# Designing a minibinder for ribosomal protein L7Ae/L30e/S12e/Gadd45

The target is ribosomal protein L7Ae/L30e/S12e/Gadd45 from Eubacteriales, or possibly one domain of it.

Target sequence: MMENRIYQMIALCQKARQLVAGEFAAKQAVLEQEAKLVIIAEDASHNTKKLFNDKSGYRNISCKEWGTKEKLGSILGKEPRAVIAIVDENFAKKIDEMISKSQ

Starting binder: SLAEDLERLLARLRRGELGEAILRQIRRLIRRYQAERGAGRIPPELARDLDRFIRMMIRELPEIEGDREAREAFAQDAADYAEANIERLRQ

Modelled complex:
């Protein structure tokens, strides 16, 4: 299934140390223009979604609402996470395309 | 040492310590790091990663001071950063 393949690609991205997880870590990556793709869990709060859509949009960083806090955390071996940021352009392009096709 | 300071901070954050004492400890850590950095005692490659961590703390600390939920989320992120760098500091 496409959803599982996306989570699997995210896990590979973490293994390559090409993502950051967590609201504050992702915010730093956006503000410092290290982020190439931001993924916001669909069950993230309204304030979190607004913050990341606004900050990413201003900087022309791709931002997608996809997945859940629980699954994003668990695939990364962590507690639930509302936001992750991909910092590698190749991983970001691939994951972004996969998410777009699934939606 | 800086590594020991970071280890103590990590342990307190993992225990959920979010009060005024932990904020003071974070501020002391920032000052300690800046002094070590200025004295040339931080290897350049490690300095790059720790600078990012310190910048995050300096930027966010004032914003979370009165907000318990924000402190909880911050503690999770800060602990992850600290854990990733402690091993390298022990070298």
């Amino acid at each position: 299934m496409m959803e599982n393949r996306i989570y699997q690609m995210i896990a590979l991205c973490q293994k390559a140390r090409q993502l950051v997880a967590g609201e504050f870590a992702a915010k730093q990556a956006v503000l410092e223009q290290e982020a190439k793709l931001v993924i916001i869990a669909e069950d993230a709060s309204h304030n979190t979604k607004k913050l990341f859509n606004d900050k990413s949009g201003y900087r022309n960083i791709s931002c997608k609402e996809w997945g859940t806090k629980e699954k994003l955390g668990s695939i990364l071996g962590k507690e639930p996470r509302a936001v992750i940021a991909i910092v590698d352009e190749n991983f970001a392009k691939k994951i972004d395309e996969m998410i777009s096709k699934s939606q | 040492s800086l590594a020991e300071d970071l280890e103590r901070l990590l342990a307190r954050l993992r225990r959920g310590e979010l009060g005024e004492a932990i904020l003071r400890q974070i501020r002391r850590l920032i000052r300690r790091y800046q002094a070590e950095r200025g004295a040339g005692r931080i290897p350049p490659e490690l300095a790059r990663d720790l600078d990012r961590f310190i910048r995050m703390m300096i930027r966010e600390l004032p914003e979370i001071e009165g907000d318990r939920e924000a402190r909880e989320a911050f503690a999770q992120d800060a602990a992850d950063y600290a854990e990733a760098n402690i091993e390298r500091l022990r070298q």

Every structure and change in binding described here is predicted by computer, not measured.

## Helices 3 and 4 around the target's Phe24

Problem: The starting binder is our template, the design to beat. Its Glu60 and Phe74 touch the target's Phe24, Glu60 forms a salt bridge with target Lys27, and Gln76 hydrogen-bonds to target Arg81. Does Glu60Asp/Phe74Ile/Gln76Tyr make the binder stick better?

Solution: No, predicted binding is worse, and the variant cannot be placed reliably. Aspartate may fall short of the lysine, and isoleucine lacks an aromatic ring, but this step cannot separate the replacements.

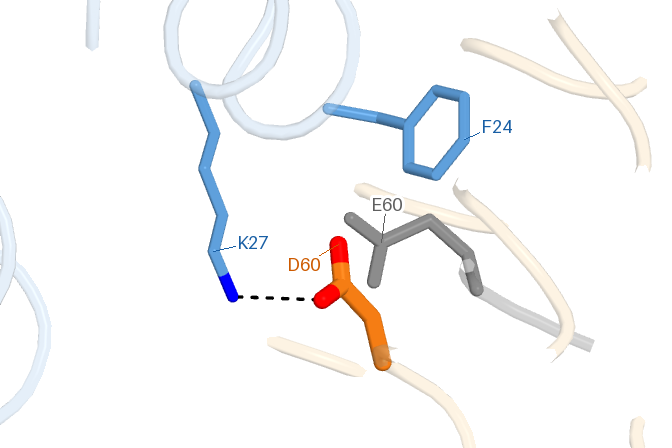
Glu60Asp beside target Phe24 and Lys27, with the old side chain gray, the new one orange and target residues blue. Each close-up shows one of several predicted models, with close polar atoms joined by dashes; the text follows the consensus of the predictions, so the two can differ.

Problem: Binder Arg52 contacts target Gln28 and Glu34, Ile64 touches target Phe24, and Asp77 hydrogen-bonds to the target backbone from Glu23 to Ala25. Does Arg52Phe/Ile64Met/Asp77Phe reduce binding?

Solution: Yes, computed binding falls, leaving the new contacts uncertain. Phenylalanine side chains cannot supply those salt bridges or hydrogen bonds, a plausible cause.

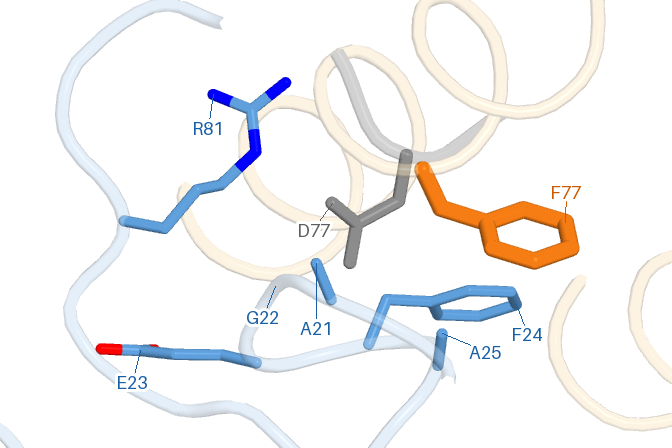
Asp77Phe with target residues Ala21 through Ala25 and Arg81.

Problem: Take binder Asp77 alone, with its bonds to the target backbone. How does Asp77Gln look for binding?

Solution: Poor; modelled binding deteriorates, and no dependable arrangement emerges. In this template, a short, charged carboxylate probably suits the backbone amides better than a longer, neutral side chain.

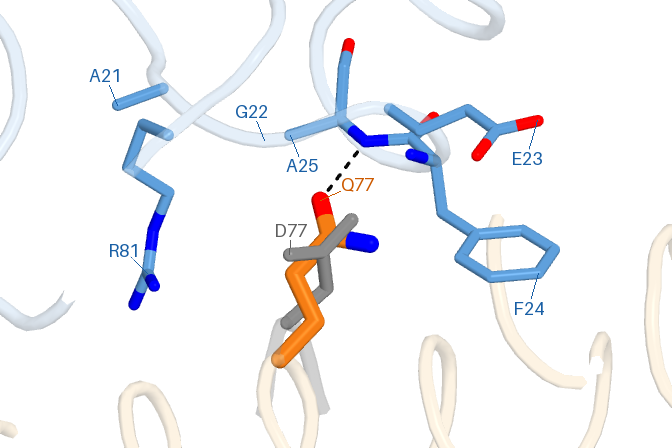
Asp77Gln with target residues Ala21 through Ala25 and Arg81.

Problem: Met56, on binder helix 3, rests against target Phe24 and Gln28. What does Met56Glu do to the strength of the complex?

Solution: It weakens it in the prediction. The geometry is unresolved, but pressing a charge against an aromatic ring likely costs both hydration and hydrophobic contact.

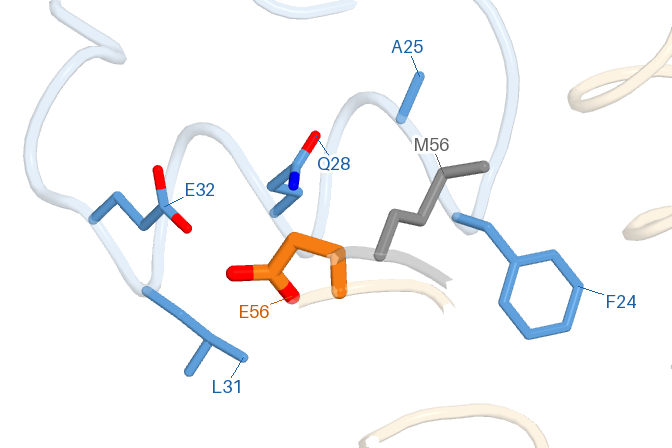
Met56Glu overlaid on the template's pose, near target Phe24, Ala25 and Gln28.

Problem: Binder Arg52 pairs with target Glu34, while Ile64 and Phe74 meet target Phe24. Does Arg52Asn/Ile64Arg/Phe74Trp hurt binding?

Solution: Yes, it is predicted to hurt, and the binder's position becomes doubtful. Removing a charge pair could be responsible, as could adding charge and bulk to a hydrophobic cluster.

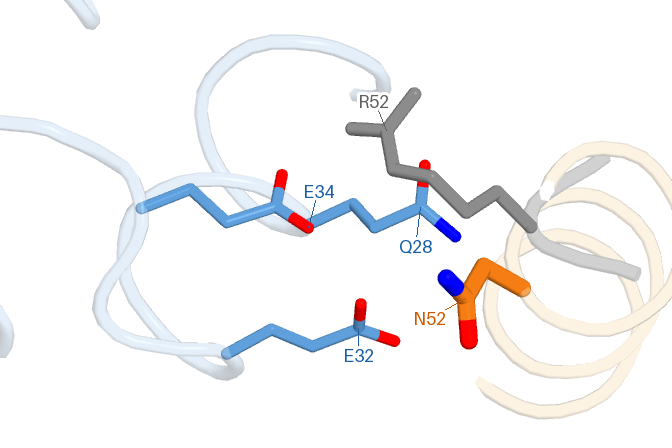
Arg52Asn overlaid on the template's pose, near target Gln28, Glu32 and Glu34.

Problem: Binder Arg59 touches target Gln28 and Leu31 and pairs with Glu32. Binder Ala70 grazes target Phe24, and Tyr81 contacts target Ala25 and Gln28. Could Arg59His/Ala70Gly/Tyr81Ser boost affinity?

Solution: No, expected affinity drops, with no trustworthy structure, so the template stays. Shorter side chains may give up contacts, and glycine may loosen helix 4.

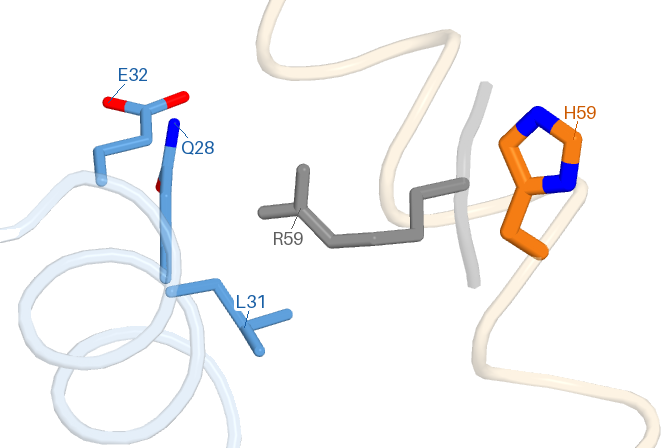
Arg59His with target Gln28, Leu31 and Glu32.

## Helix 4 and the target's loops

Problem: Binder Gln76 hydrogen-bonds to target Arg81, while binder Asn85 and Arg88 make no lasting contact. Does Gln76Tyr/Asn85Ile/Arg88Gln make the binder hold more tightly?

Solution: Yes, predicted binding improves, and this becomes the template. Tyr76 lies against target Glu79 and Arg81, Gln88 reaches target Arg17, and Ile85 finds no steady partner. Elsewhere, binder Glu60 gains a hydrogen bond to target Gln28, while Arg55 loses its salt bridge to target Glu32. Broader loop contact may help, though no replacement earns sole credit. The first step also included Gln76Tyr, which casts suspicion on its companions there.

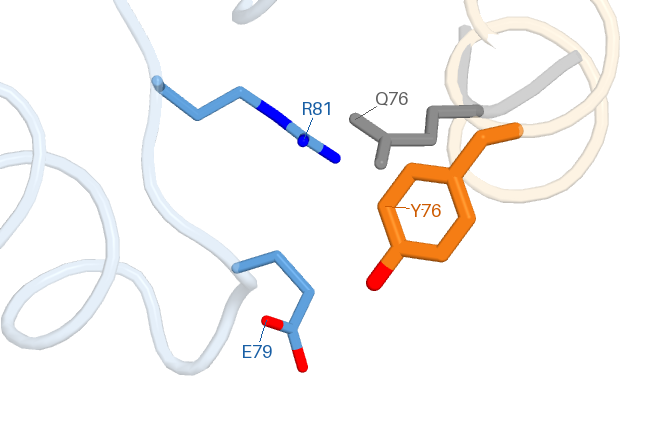
Gln76Tyr with target Glu79 and Arg81.

Problem: Binder Met56 covers target Phe24, Ala25 and Gln28, Ala70 skims that phenylalanine, and Asp80 pairs with target Lys78 and Arg81. Does Met56Ala/Ala70Glu/Asp80Glu reduce binding?

Solution: Yes, computed binding falls sharply, and the new contacts cannot be read. Loss of methionine's hydrophobic bulk would fit the Met56Glu result, though either new glutamate may contribute.

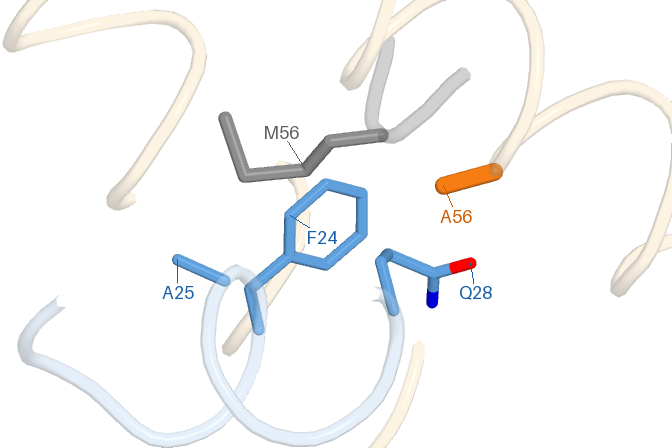
Met56Ala with target Phe24, Ala25 and Gln28.

## The target's acidic patch and the binder's periphery

Problem: Binder Arg52 and Arg55 now both pair with target Glu34, and Tyr81 leans on target Ala25. How does Arg52Asn/Arg55Leu/Tyr81Thr look?

Solution: Poor; modelled binding declines, without a settled pose. The acidic patch probably favors positive partners, and threonine may cover less surface than tyrosine.

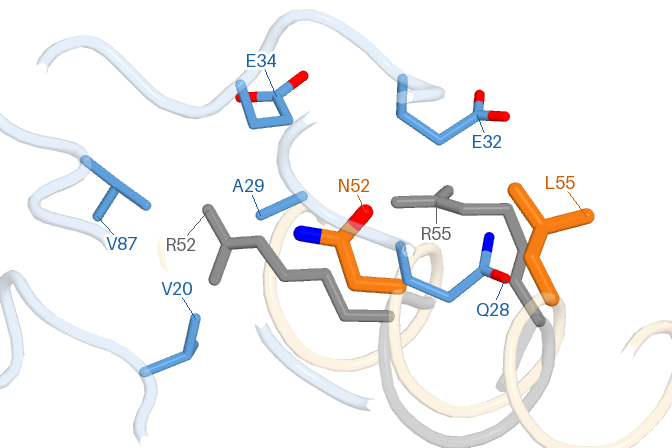
Arg52Asn/Arg55Leu near target Gln28, Glu32, Glu34 and Val87.

Problem: Arg24, on binder helix 2, has no persistent contact with the target. What does Arg24Ala do to the strength of the complex?

Solution: Nothing notable in the prediction, and it is not kept. Ala24 is likewise unengaged, which probably explains the tolerance. Binder Arg52 and Arg59 lose their packing against target Val87 and Gln28, respectively, at little apparent cost.

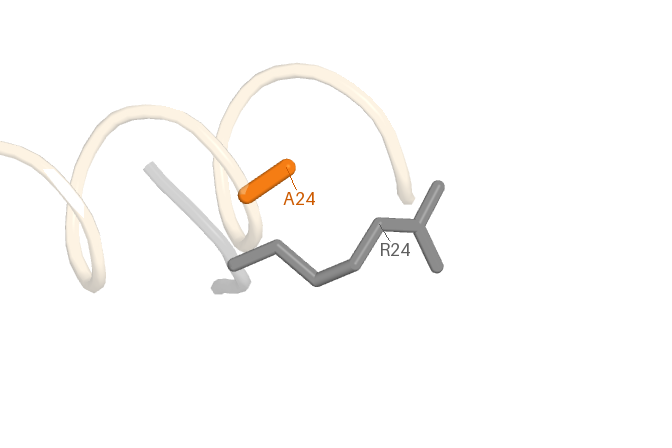
Arg24Ala, with no target residue near enough to draw.

## Helix 4 along the target's Arg17, Glu23 and Phe24

Problem: In the current template, binder Asp77 touches target Phe24 and pairs with Arg81, without its original backbone hydrogen bonds. Does Asp77Gln hurt binding here?

Solution: No, it helps predicted binding greatly and joins the template. Gln77 hydrogen-bonds to target Glu23 and rests against Phe24 and Arg81. Binder Ile64 regains contact with target Phe24, although Asp80 loses its salt bridge to target Lys78. The same replacement set the starting design back. Perhaps, with the backbone bonds already absent, a neutral amide sacrifices less and sits more comfortably beside the target's glutamate.

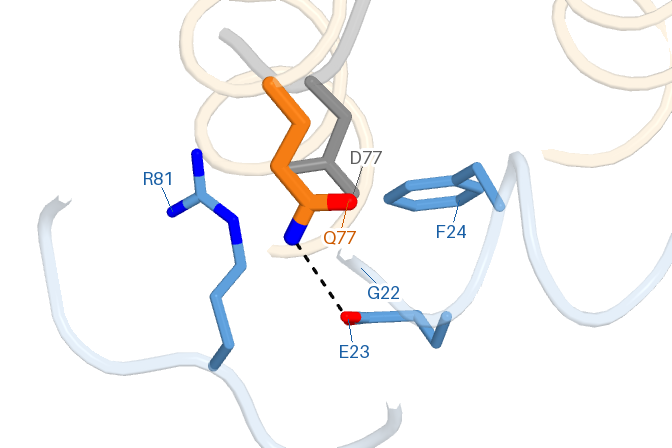
Asp77Gln with target Gly22, Glu23, Phe24 and Arg81.

Problem: Binder Gln88 touches target Arg17. Could Gln88Trp boost affinity?

Solution: No, expected affinity drops steeply. Tryptophan can stack on arginine but may be too bulky here; without a credible structure, the contacts offer no explanation.

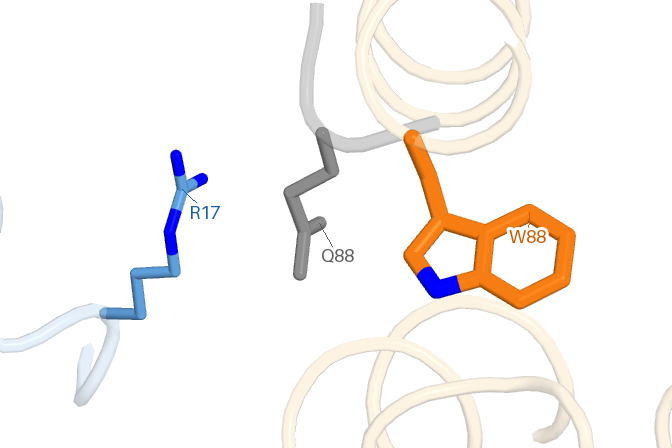
Gln88Trp overlaid on the template's pose, beside target Arg17.

Problem: Binder Ala73 only brushes target Glu23 and Phe24. Does Ala73Glu make the binder stick better?

Solution: No, predicted binding is far worse, and the placement is unclear. Glutamate may crowd the ring or repel target Glu23, so a light contact need not mean spare room.

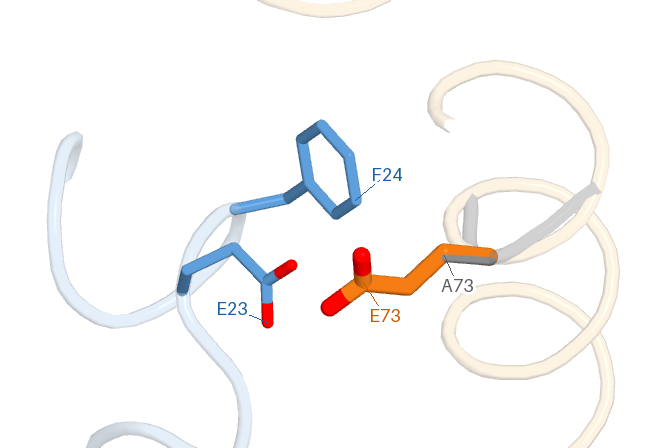
Ala73Glu overlaid on the template's pose, beside target Glu23 and Phe24.

## Helix 3 and the target's Lys27

Problem: Binder Glu60 pairs with target Lys27, hydrogen-bonds to Gln28 and touches Phe24. Binder Ile64 and, faintly, Ala70 meet the same ring. Does Glu60Asp/Ile64Arg/Ala70Val reduce binding?

Solution: Yes, computed binding falls a long way, with no reliable geometry. Aspartate keeps the charge but shortens the reach, a possible weakness shared with the first step. Arginine or valine could also disturb the hydrophobic cluster.

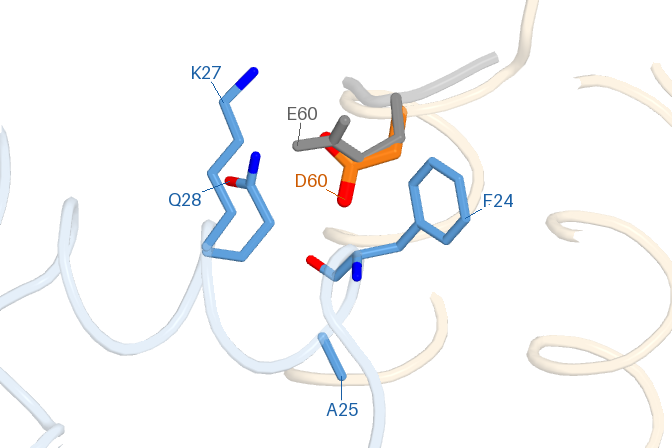
Glu60Asp overlaid on the template's pose, near target Phe24, Lys27 and Gln28.

Problem: Consider binder Glu60 by itself, spanning target Phe24, Lys27 and Gln28. How does Glu60Ala look?

Solution: Very poor; modelled binding deteriorates severely. The pose is uncertain, but this step isolates the position, and alanine presumably forfeits the salt bridge, the hydrogen bond and much of the packing.

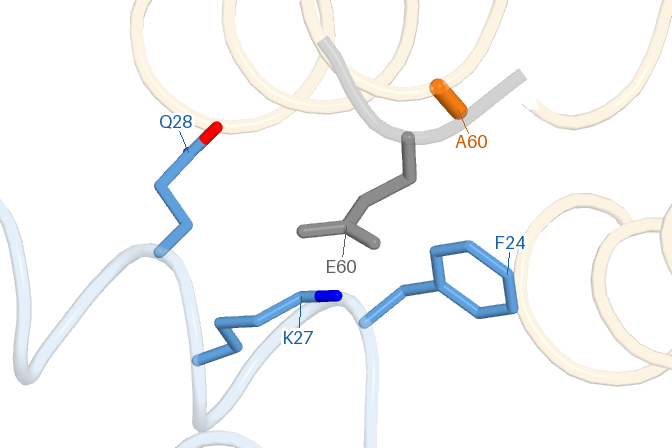
Glu60Ala with target Phe24, Lys27 and Gln28.

Problem: Binder Arg55 pairs with target Glu34, Glu60 pairs with target Lys27, and Gln77 hydrogen-bonds to target Glu23. What does Arg55Met/Glu60Arg/Gln77Lys do to the complex?

Solution: It is predicted to weaken it greatly, leaving no convincing arrangement. Neither salt bridge can form as before, and Arg60 may repel target Lys27, though the blame cannot be apportioned.

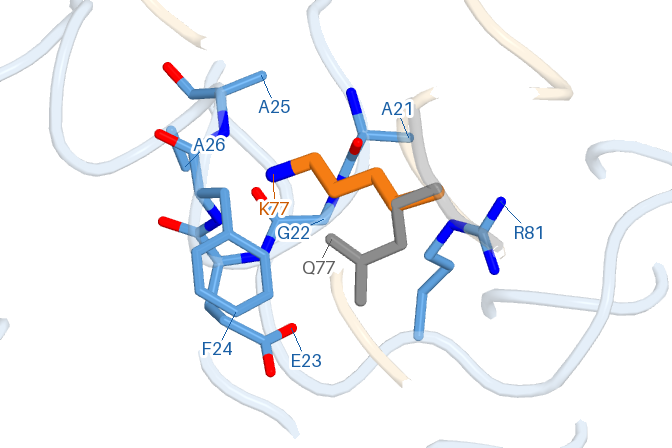
Gln77Lys overlaid on the template's pose, near target Ala21 through Ala26 and Arg81.

## The whole interface

The best design carries Gln76Tyr/Asp77Gln/Asn85Ile/Arg88Gln and is predicted to bind far better than the start, with a confidently modelled interface.

Final binder: SLAEDLERLLARLRRGELGEAILRQIRRLIRRYQAERGAGRIPPELARDLDRFIRMMIRELPEIEGDREAREAFAYQAADYAEAIIEQLRQ

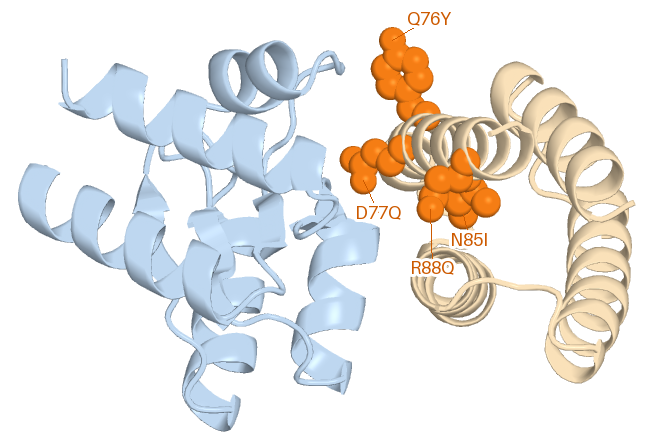
The final complex, with the target pale blue, the binder pale orange and side chains that differ from the start as orange spheres.

The predictions favor a hydrophobic surround for target Phe24, supplied by binder Met56, Ile64 and Phe74, with Tyr81 against target Ala25. They also favor complementary charges: binder Glu60 for target Lys27, Asp80 for target Arg81, and arginines at 52, 55 and 59 for target Glu32 and Glu34. Of these, only Met56 and Glu60 are supported by single replacements.

Along binder helix 4, the favored combination is a small residue at 73, tyrosine at 76 and glutamines at 77 and 88, with Gln77 helping only once Gln76Tyr/Asn85Ile/Arg88Gln is in place. The predictions argue against glutamate at binder positions 56 or 73, tryptophan at 88, and shortening Glu60 or reversing its charge.